The target is a JAB domain-containing protein from Alphaproteobacteria.

Target sequence: MNVEVTSDVIARLREESDKADPQECCGILTGREDRIEGAIPAANVAADPARHFEIDPATLLAAHRAARRGGPEVLGYYHSHPVGHPVPSATDCEHSTGDLRVWAIIATGQVAFWRDTGNGFAPVTYHIVGPTASLGQNPNA

Starting minibinder sequence: SAAERAEERRRRVVEAGVDAVARRLADEGRARRYRRYVEELPELPYFLAQVARAIDDGRLPASAFLLLEEYLPPEIFARLRERWERRR

The predicted pose of the binder on its target:
């Protein structure tokens, strides 16, 4: 097992993808070590946001500054594919830096996780944990 | 050994990051000079790529650019400043 993701993050990624459609949403994944516990939506500042994403640099800077001040670590990034599959595109691969961070890609409600290995994106084994399992006291909430 | 494989993987990550930084700064011939920055700021390669694209697309406001000076190593910031001034 390589990565844990809280259920509220999965729900948030789907919500952000739905809201942005037909444009790509994007943002930052946060947490500790191999557990993704938060998602920070960012403005998509790409010139063509229906086909590409660019994370707003101010939001990205703020996330890294918060992490250096003891806040949640930046574990990776997310974006959506309004048309297509939750698989890295050729453009996604061109923007790889080999930093081993995780990219979540959302397409048609499906969320897939990928690790930036420097030799392409490798699929990530993950499982959903956290508040839904520990808060399973009201299935209608 | 597992320690040797992990160290080799770390070196490859740093080397990929150094190349990415040098590419974004149009300084591929002197890529080695960025190694210490990538080792100290593992987020630098991706962060710099996003900033450079925002500069090129004319989407980085001056106020955000000033915050970059506080965050980035002076050598890196100086190269981005040159890029930003050319774009204006």
């Amino acid at each position: 097992m390589n990565v844990e993701v809280t259920s509220d993050v999965i729900a948030r990624l789907r919500e952000e993808s739905d809201k942005a459609d037909p444009q790509e949403c994007c943002g930052i994944l946060t947490g500790r070590e191999d557990r993704i516990e938060g998602a920070i939506p960012a403005a998509n500042v790409a010139a063509d946001p229906a086909r590409h994403f660019e994370i707003d640099p101010a939001t990205l800077l703020a996330a890294h500054r918060a992490a250096r001040r003891g806040g949640p670590e930046v574990l990776g990034y997310y974006h959506s594919h309004p048309v297509g599959h939750p698989v890295p595109s050729a453009t996604d691969c061109e923007h790889s830096t080999g930093d081993l961070r995780v990219w979540a890609i959302i397409a048609t409600g499906q969320v897939a996780f990928w690790r930036d290995t420097g030799n392409g994106f490798a699929p990530v084994t993950y499982h959903i944990v956290g508040p839904t399992a520990s808060l399973g006291q009201n299935p209608n909430a | 050994s597992a320690a040797e494989r992990a160290e080799e993987r770390r070196r490859r990550v740093v080397e990929a990051g150094v190349d990415a930084v040098a590419r974004r700064l149009a300084d591929e011939g002197r890529a080695r000079r960025y190694r210490r920055y990538v080792e100290e700021l593992p987020e630098l390669p991706y962060f710099l790529a996003q900033v450079a694209r925002a500069i090129d697309d004319g989407r980085l406001p001056a106020s955000a650019f000033l915050l970059l000076e506080e965050y980035l190593p002076p050598e890196i910031f100086a190269r981005l400043r040159e890029r930003w001034e050319r774009r204006r």

All structures and binding effects described here are computed, not measured.

The first variant makes the binder substitutions Y46H, A54M and R59E. On helix 3, Y46 rests against target L60, Y77 and W103, and A54 against target P57, while loop residue R59 hydrogen-bonds to the target's V45 backbone. Predicted affinity falls sharply from the starting design, which is retained. No reliable pose emerges, but the smaller, more polar histidine may cover the hydrophobic patch poorly.

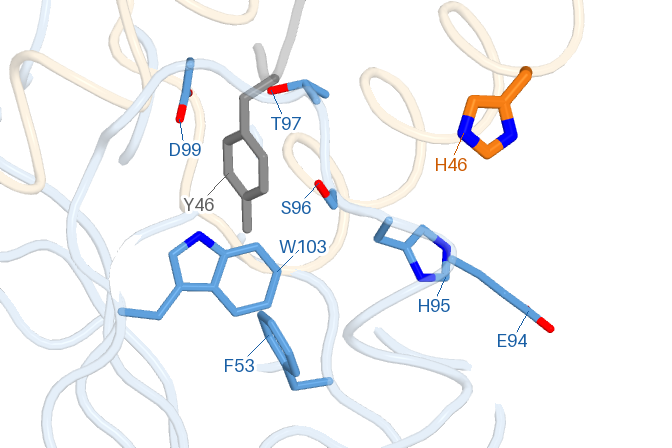
Y46H overlaid on the earlier pose near target F53, H95 and W103, with the old side chain gray, the new one orange and target residues blue. These views use one predicted model apiece and draw its polar contacts as dashes; the description keeps to bonds found in a majority of the models.

Next come R53L and L60Y. Binder R53, on helix 3, forms a salt bridge with target E54 and hydrogen bonds to target H95 and the F53 backbone; the binder's own L60, in a loop, touches target P57. The pair badly underperforms the starting design in silico and is dropped. Its placement is uncertain, though leucine cannot make arginine's polar bonds and tyrosine may crowd the proline.

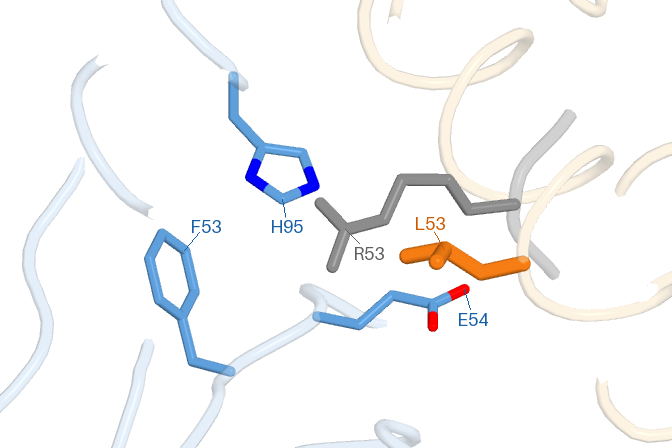
R53L beside target F53, E54 and H95.

A16Y, Q50R and V51F enlarge three side chains. On helix 1, A16 grazes target T97 and G98; on helix 3, Q50 meets target L60 and V51 target P57. Predicted affinity rises, making this the best design so far. Y16 reaches target G98 and G118, F51 spans target P57 and L60, and R50 lies against target F53 and H95 while pairing with E54. Binder R53 shifts its salt bridge to target E94. Broader packing and charge pairing may both contribute, but no substitution is tested alone.

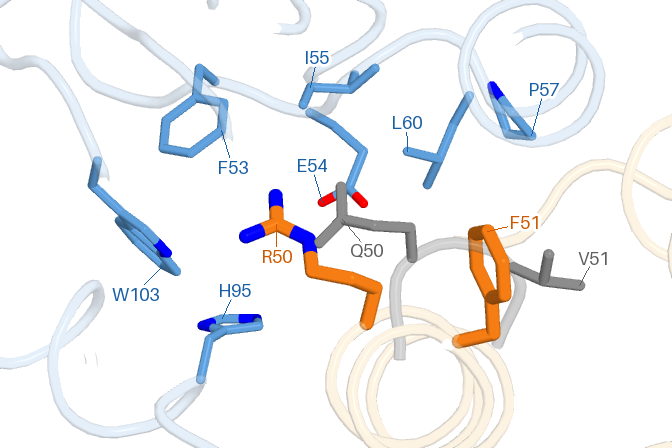
Q50R and V51F among target F53, E54, P57, L60 and H95.

On that background, A49I alters a helix 3 residue that skims target H95 and T97, and L67Y a helix 4 residue touching target A58 and L61. The variant is far inferior by the score and is discarded. It has no dependable pose; perhaps one or both sites lack room for the added bulk.

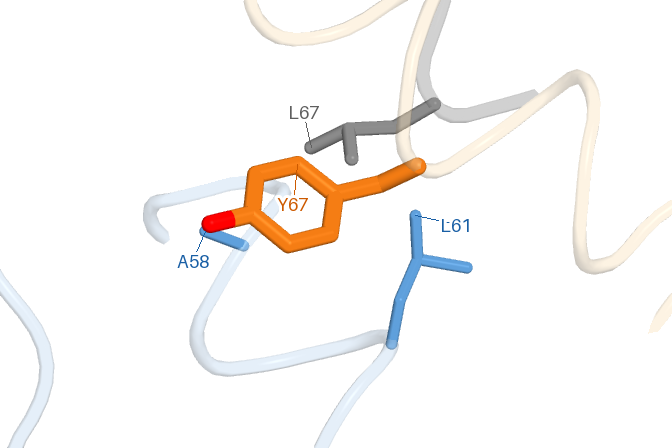
L67Y beside target A58 and L61.

Another variant combines A20V, Y46F and A49K. Both alanines brush target T97, and Y46 contacts target L60 and Y77. Predicted affinity falls, so none is kept. F46 preserves the ring's contacts and K49 hydrogen-bonds to the target backbone at E94 and S96, but V20 has no stable partner and binder R50 and R53 lose their salt bridges. Another positive charge so close to these arginines may unsettle them.

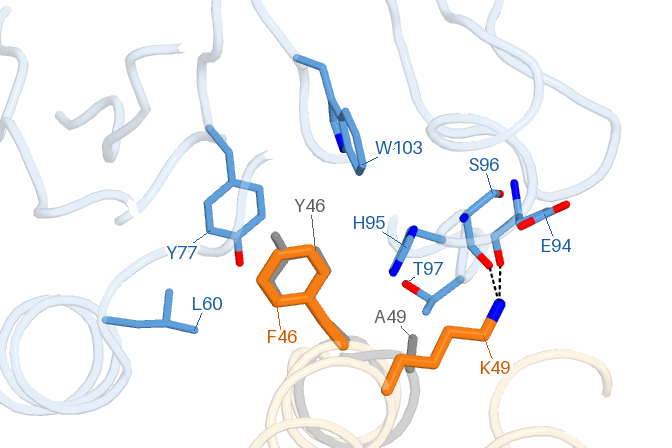
Y46F and A49K with target L60, Y77, E94 and S96.

R24Y, A49Q and R50N replace a helix 1 arginine bonded to the target's E94 backbone, the alanine near target H95, and the arginine paired with target E54. Together they are expected to hurt greatly and are set aside. Q49 bonds to the target's H95 backbone and N50 touches target L60, but Y24 makes no lasting contact and binder R53 loses its salt bridge. Giving up both links to target E94 may be part of the cost.

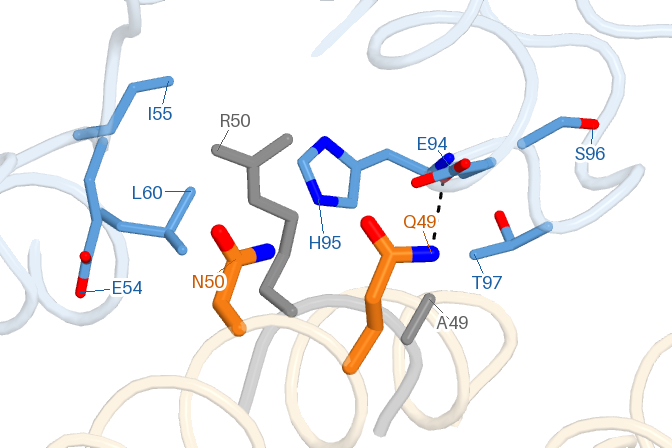
R50N and A49Q near target E54, L60, E94 and H95.

E40G is tried with Y46H and R50Q. The backbone of E40, on helix 2, hydrogen-bonds to target R68; Y46 covers target L60 and Y77, and R50 pairs with target E54. This variant heavily underperforms the best design so far in silico. With no trustworthy pose, plausible causes include glycine loosening the helix and histidine weakening the hydrophobic contact.

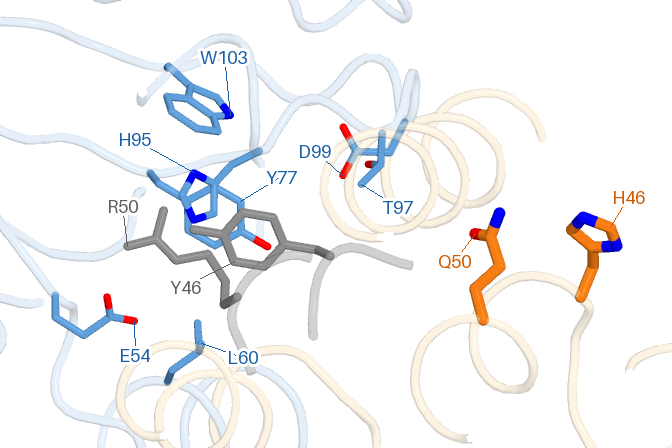
Y46H and R50Q overlaid on the earlier pose near target E54, L60 and Y77.

G17S and P45A both concern target T97, which G17 grazes from helix 1 and P45 presses against from helix 3. Predicted affinity drops steeply, and neither is kept. The binder cannot be placed with confidence. Close approach here may depend on glycine's small size, proline's rigid ring, or both.

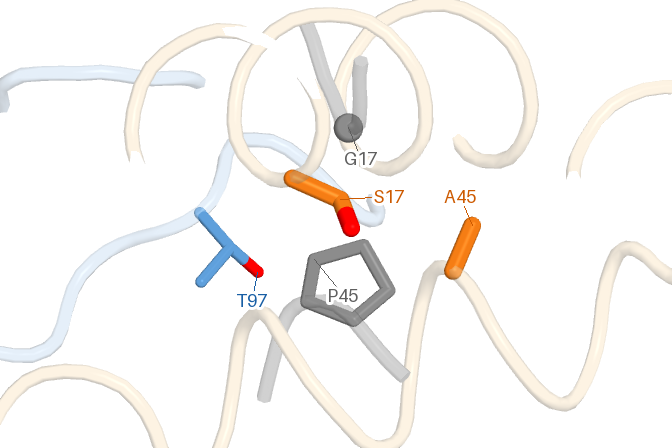
P45A and G17S overlaid on the earlier pose beside target T97.

The next substitutions are R24D, E43N and Y46A. R24 bonds to the target's E94 backbone, E43 on helix 3 touches target H64 and pairs with R68, and Y46 covers target L60 and Y77. By the score, the result is far inferior to the best design so far. No pose is convincing, but losing a salt bridge and an aromatic ring while putting an acid near target E94 could all matter.

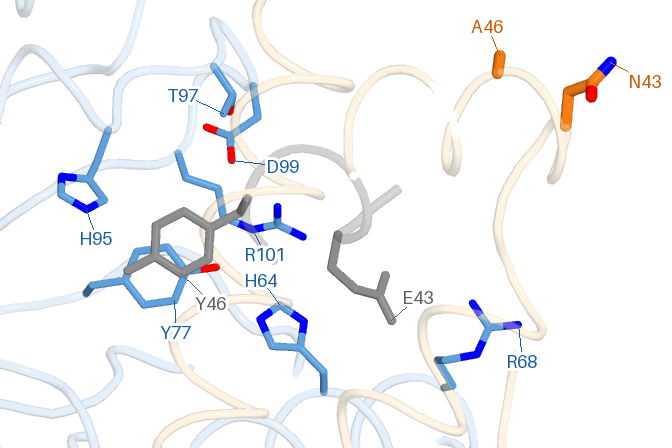
E43N and Y46A overlaid on the earlier pose near target H64, R68 and Y77.

Y46H and R50Q return, now with Y16A. The outgoing Y16 contacts target G98 and G118, Y46 target L60 and Y77, and R50 target F53, E54 and H95. The combination is expected to hurt considerably and is dropped. H46 keeps tyrosine's partners, Q50 bonds to the target's I55 backbone, and A16 only brushes target T97. Histidine's polarity may be a liability: touching the same residues need not mean packing equally well.

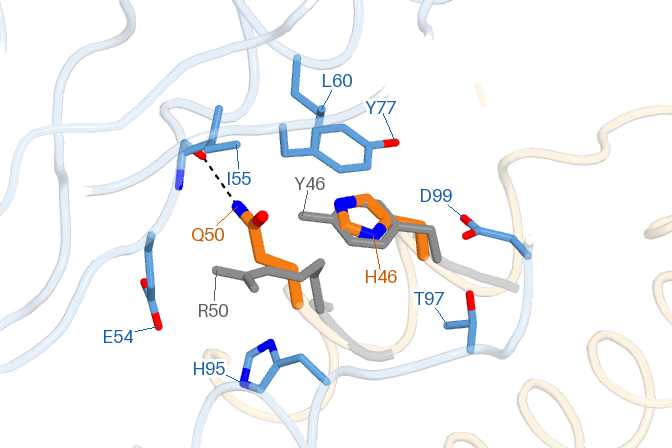
Y46H and R50Q with target E54, I55, L60 and Y77.

E43D and R50Y alter the binder's salt bridges to target R68 and E54, respectively. Predicted affinity falls far below that of the best design so far, and the binding geometry is unresolved. Aspartate keeps the charge but may lack the reach, while a rigid ring may not fit where arginine can bend.

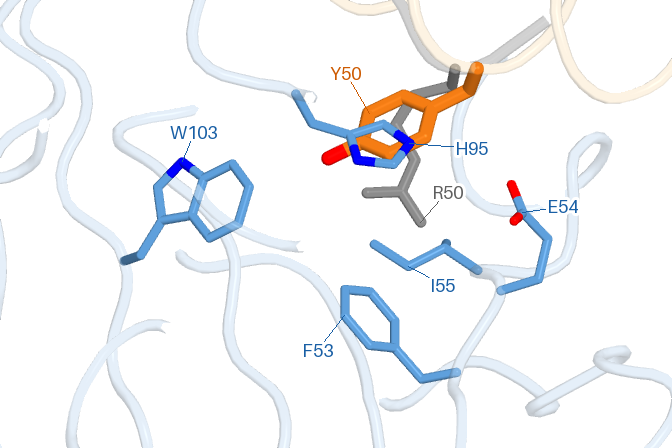
R50Y overlaid on the earlier pose near target F53, E54 and H95.

V13I accompanies L68W and Y71I. On helix 1, V13 contacts target D99 and L100; on helix 4, L68 meets target L61, and Y71 lies across target L61, H64, R65 and R68. In silico the variant underperforms severely, so it is discarded. There is no reliable pose, but tryptophan may overfill its site, and isoleucine probably cannot match tyrosine's broad face.

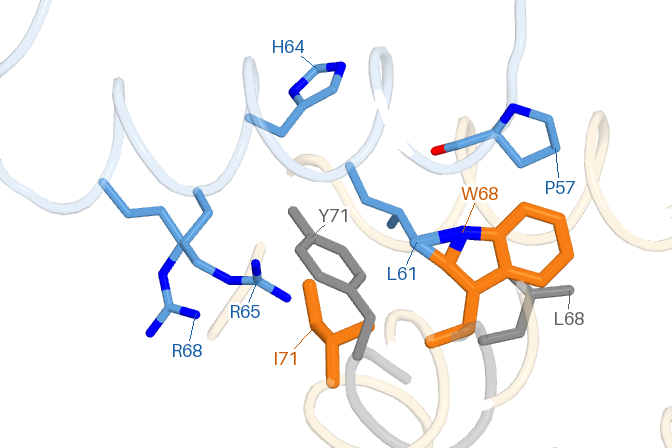
Y71I and L68W against target L61, H64, R65 and R68.

E43W and R50W put tryptophan in place of the residues paired with target R68 and E54. This variant is much inferior to the best design so far by the score. It finds no clear binding mode, plausibly because bulky neutral rings suit these charged surroundings poorly.

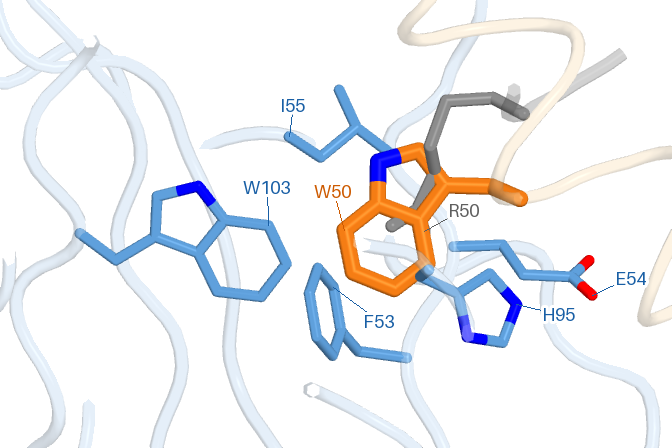
R50W near target F53, E54, I55 and H95.

In V13A, Y46A and L48R, the old valine touches target D99 and L100, the tyrosine touches target L60 and Y77, and the helix 3 leucine has no consistent target partner. Predicted affinity plunges, and the set is dropped. Although no pose is dependable, the alanines probably remove useful packing, and arginine could disturb the binder's own fold.

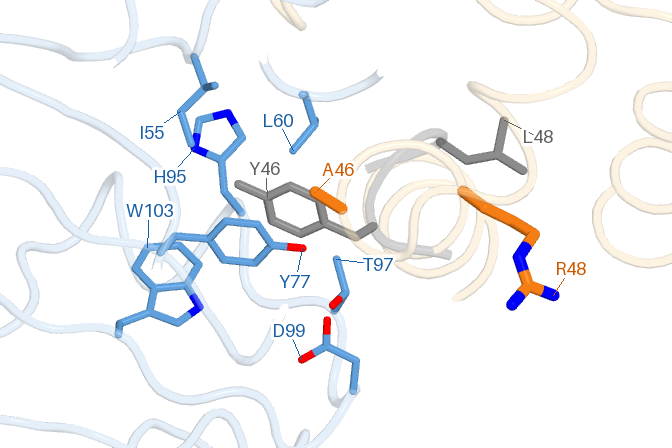
Y46A and L48R with target L60, Y77 and W103.

R50M, A64S and Y71F follow. R50 pairs with target E54, A64 on helix 4 touches target P57, and Y71 spans target L61, H64, R65 and R68. The variant underperforms in silico and is not kept. M50 meets target I55 and H95 without a salt bridge, S64 stays on the proline, and F71 retains only target L61 and R65. Thinner coverage of that target helix may contribute.

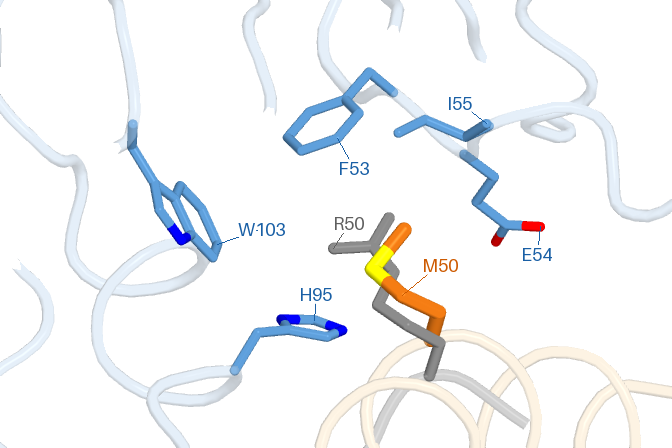
R50M among target E54, I55 and H95.

Y16A is now combined with L41F and F47I. Y16 contacts target G98 and G118, loop residue L41 touches target R68, and F47 on helix 3 covers target L60, L61 and H64. The variant is superior by the score and becomes the best design so far. F41 lies against target R68, I47 keeps only target L61, and A16 skims target T97 and G98. These sparser contacts do not explain the gain, although an aromatic ring can interact favorably with arginine.

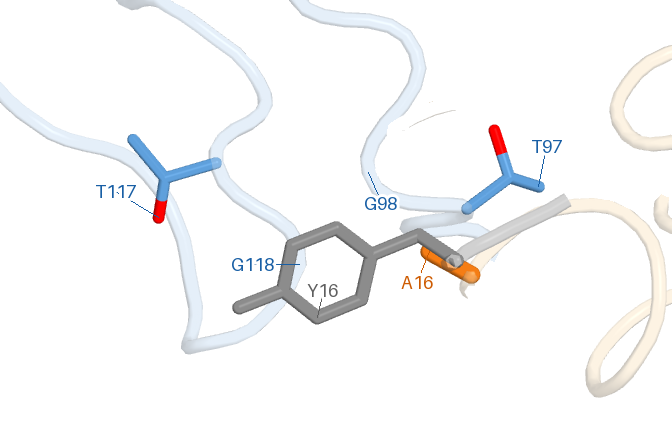
Y16A near target T97, G98 and G118.

From this new background, R24Y and L67Y replace residues that bond to the target's E94 backbone and touch target A58, respectively. They are expected to hurt substantially and are left behind. Y67 adds contact with target P57, but Y24 hardly reaches target E94, and binder R53 loses its salt bridge there. The earlier R24Y variant shows similar losses, suggesting that R24 helps secure this edge.

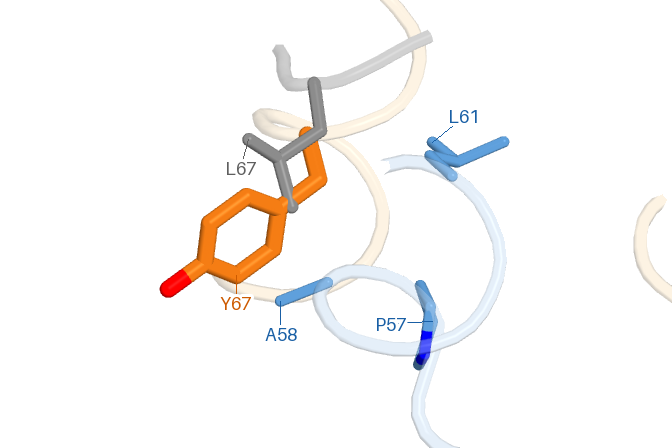
L67Y beside target P57, A58 and L61.

Y46R, R50Y and R59A come together. At this stage Y46 contacts target L60, Y77 and W103, while R50 and R59 both pair with target E54. Predicted affinity falls a long way, leaving the best design so far unchanged. The pose is uncertain; possible causes are a charge in the hydrophobic patch and the removal of both salt bridges.

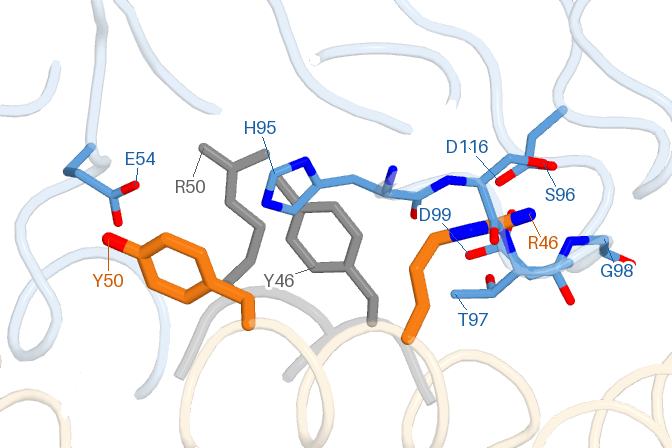
R50Y and Y46R overlaid on the earlier pose near target E54, H95 and D99.

R50N and R53A shorten two helix 3 arginines. R50 bonds to the target's F53 backbone, touches H95 and pairs with E54, while binder R53 pairs with target E94. The variant outperforms the best design so far in silico, and both substitutions are kept. N50 hydrogen-bonds to the target's I55 backbone and nestles against I55 and L60, while A53 only grazes target E54. Binder R59 still pairs with that glutamate and gains target A47, which may make the two arginines dispensable. R50N also appears in an earlier, much weaker-scoring variant, so its companions seem to matter.

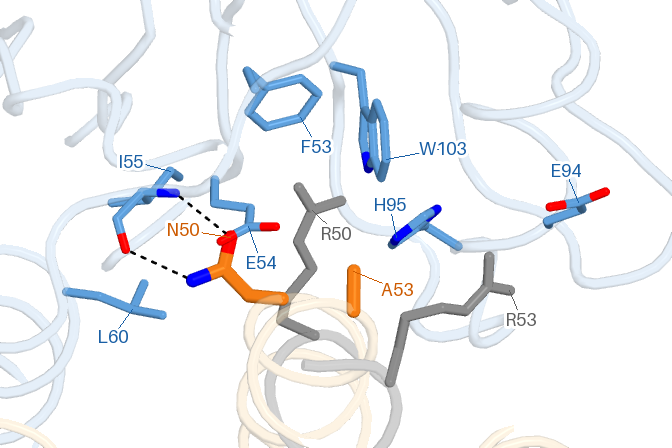
R50N and R53A with target E54, I55, L60 and E94.

This variant is the best overall, with predicted affinity far above the start. It carries L41F, F47I, Q50N, V51F and R53A, with position 16 back at alanine.

Final sequence: SAAERAEERRRRVVEAGVDAVARRLADEGRARRYRRYVEEFPELPYILANFAAAIDDGRLPASAFLLLEEYLPPEIFARLRERWERRR

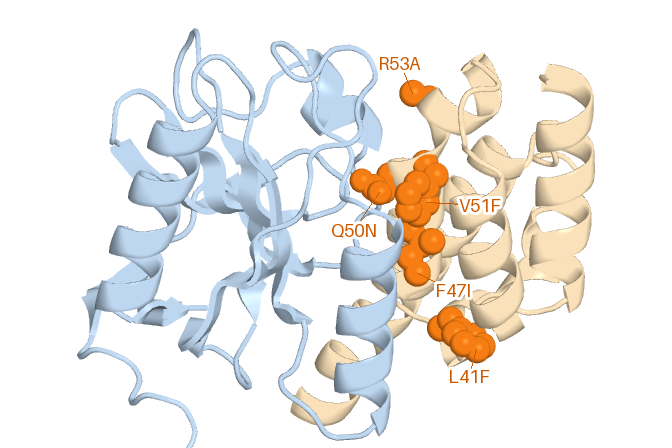
The final complex, with the target pale blue, the binder pale orange and side chains that differ from the start as orange spheres.

The predictions favor a hydrophobic center on binder helix 3: Y46 against target L60, Y77 and W103, F51 across target P57 and L60, and I47 on target L61. Every variant replacing Y46 scores lower, though always alongside other substitutions. Helix 4 extends this surface with small A64, aliphatic L67 and L68, and aromatic Y71. Compact V13, A20 and P45 suit the target stretch from T97 to L100.

Around that center, the predictions favor specific polar partners: R24 for the target's E94 backbone, E43 for target R68 with F41 alongside, and R59 for target E54. Position 50 accommodates arginine or, together with A53, a short asparagine that bonds to the target backbone. They disfavor variants with aromatic rings at binder positions 24, 50, 67 or 68, larger residues at 49, or replacements for E43 or the G17 and P45 pair. Because the substitutions come in groups, each preference remains an inference, and added contacts alone are a poor guide to predicted affinity.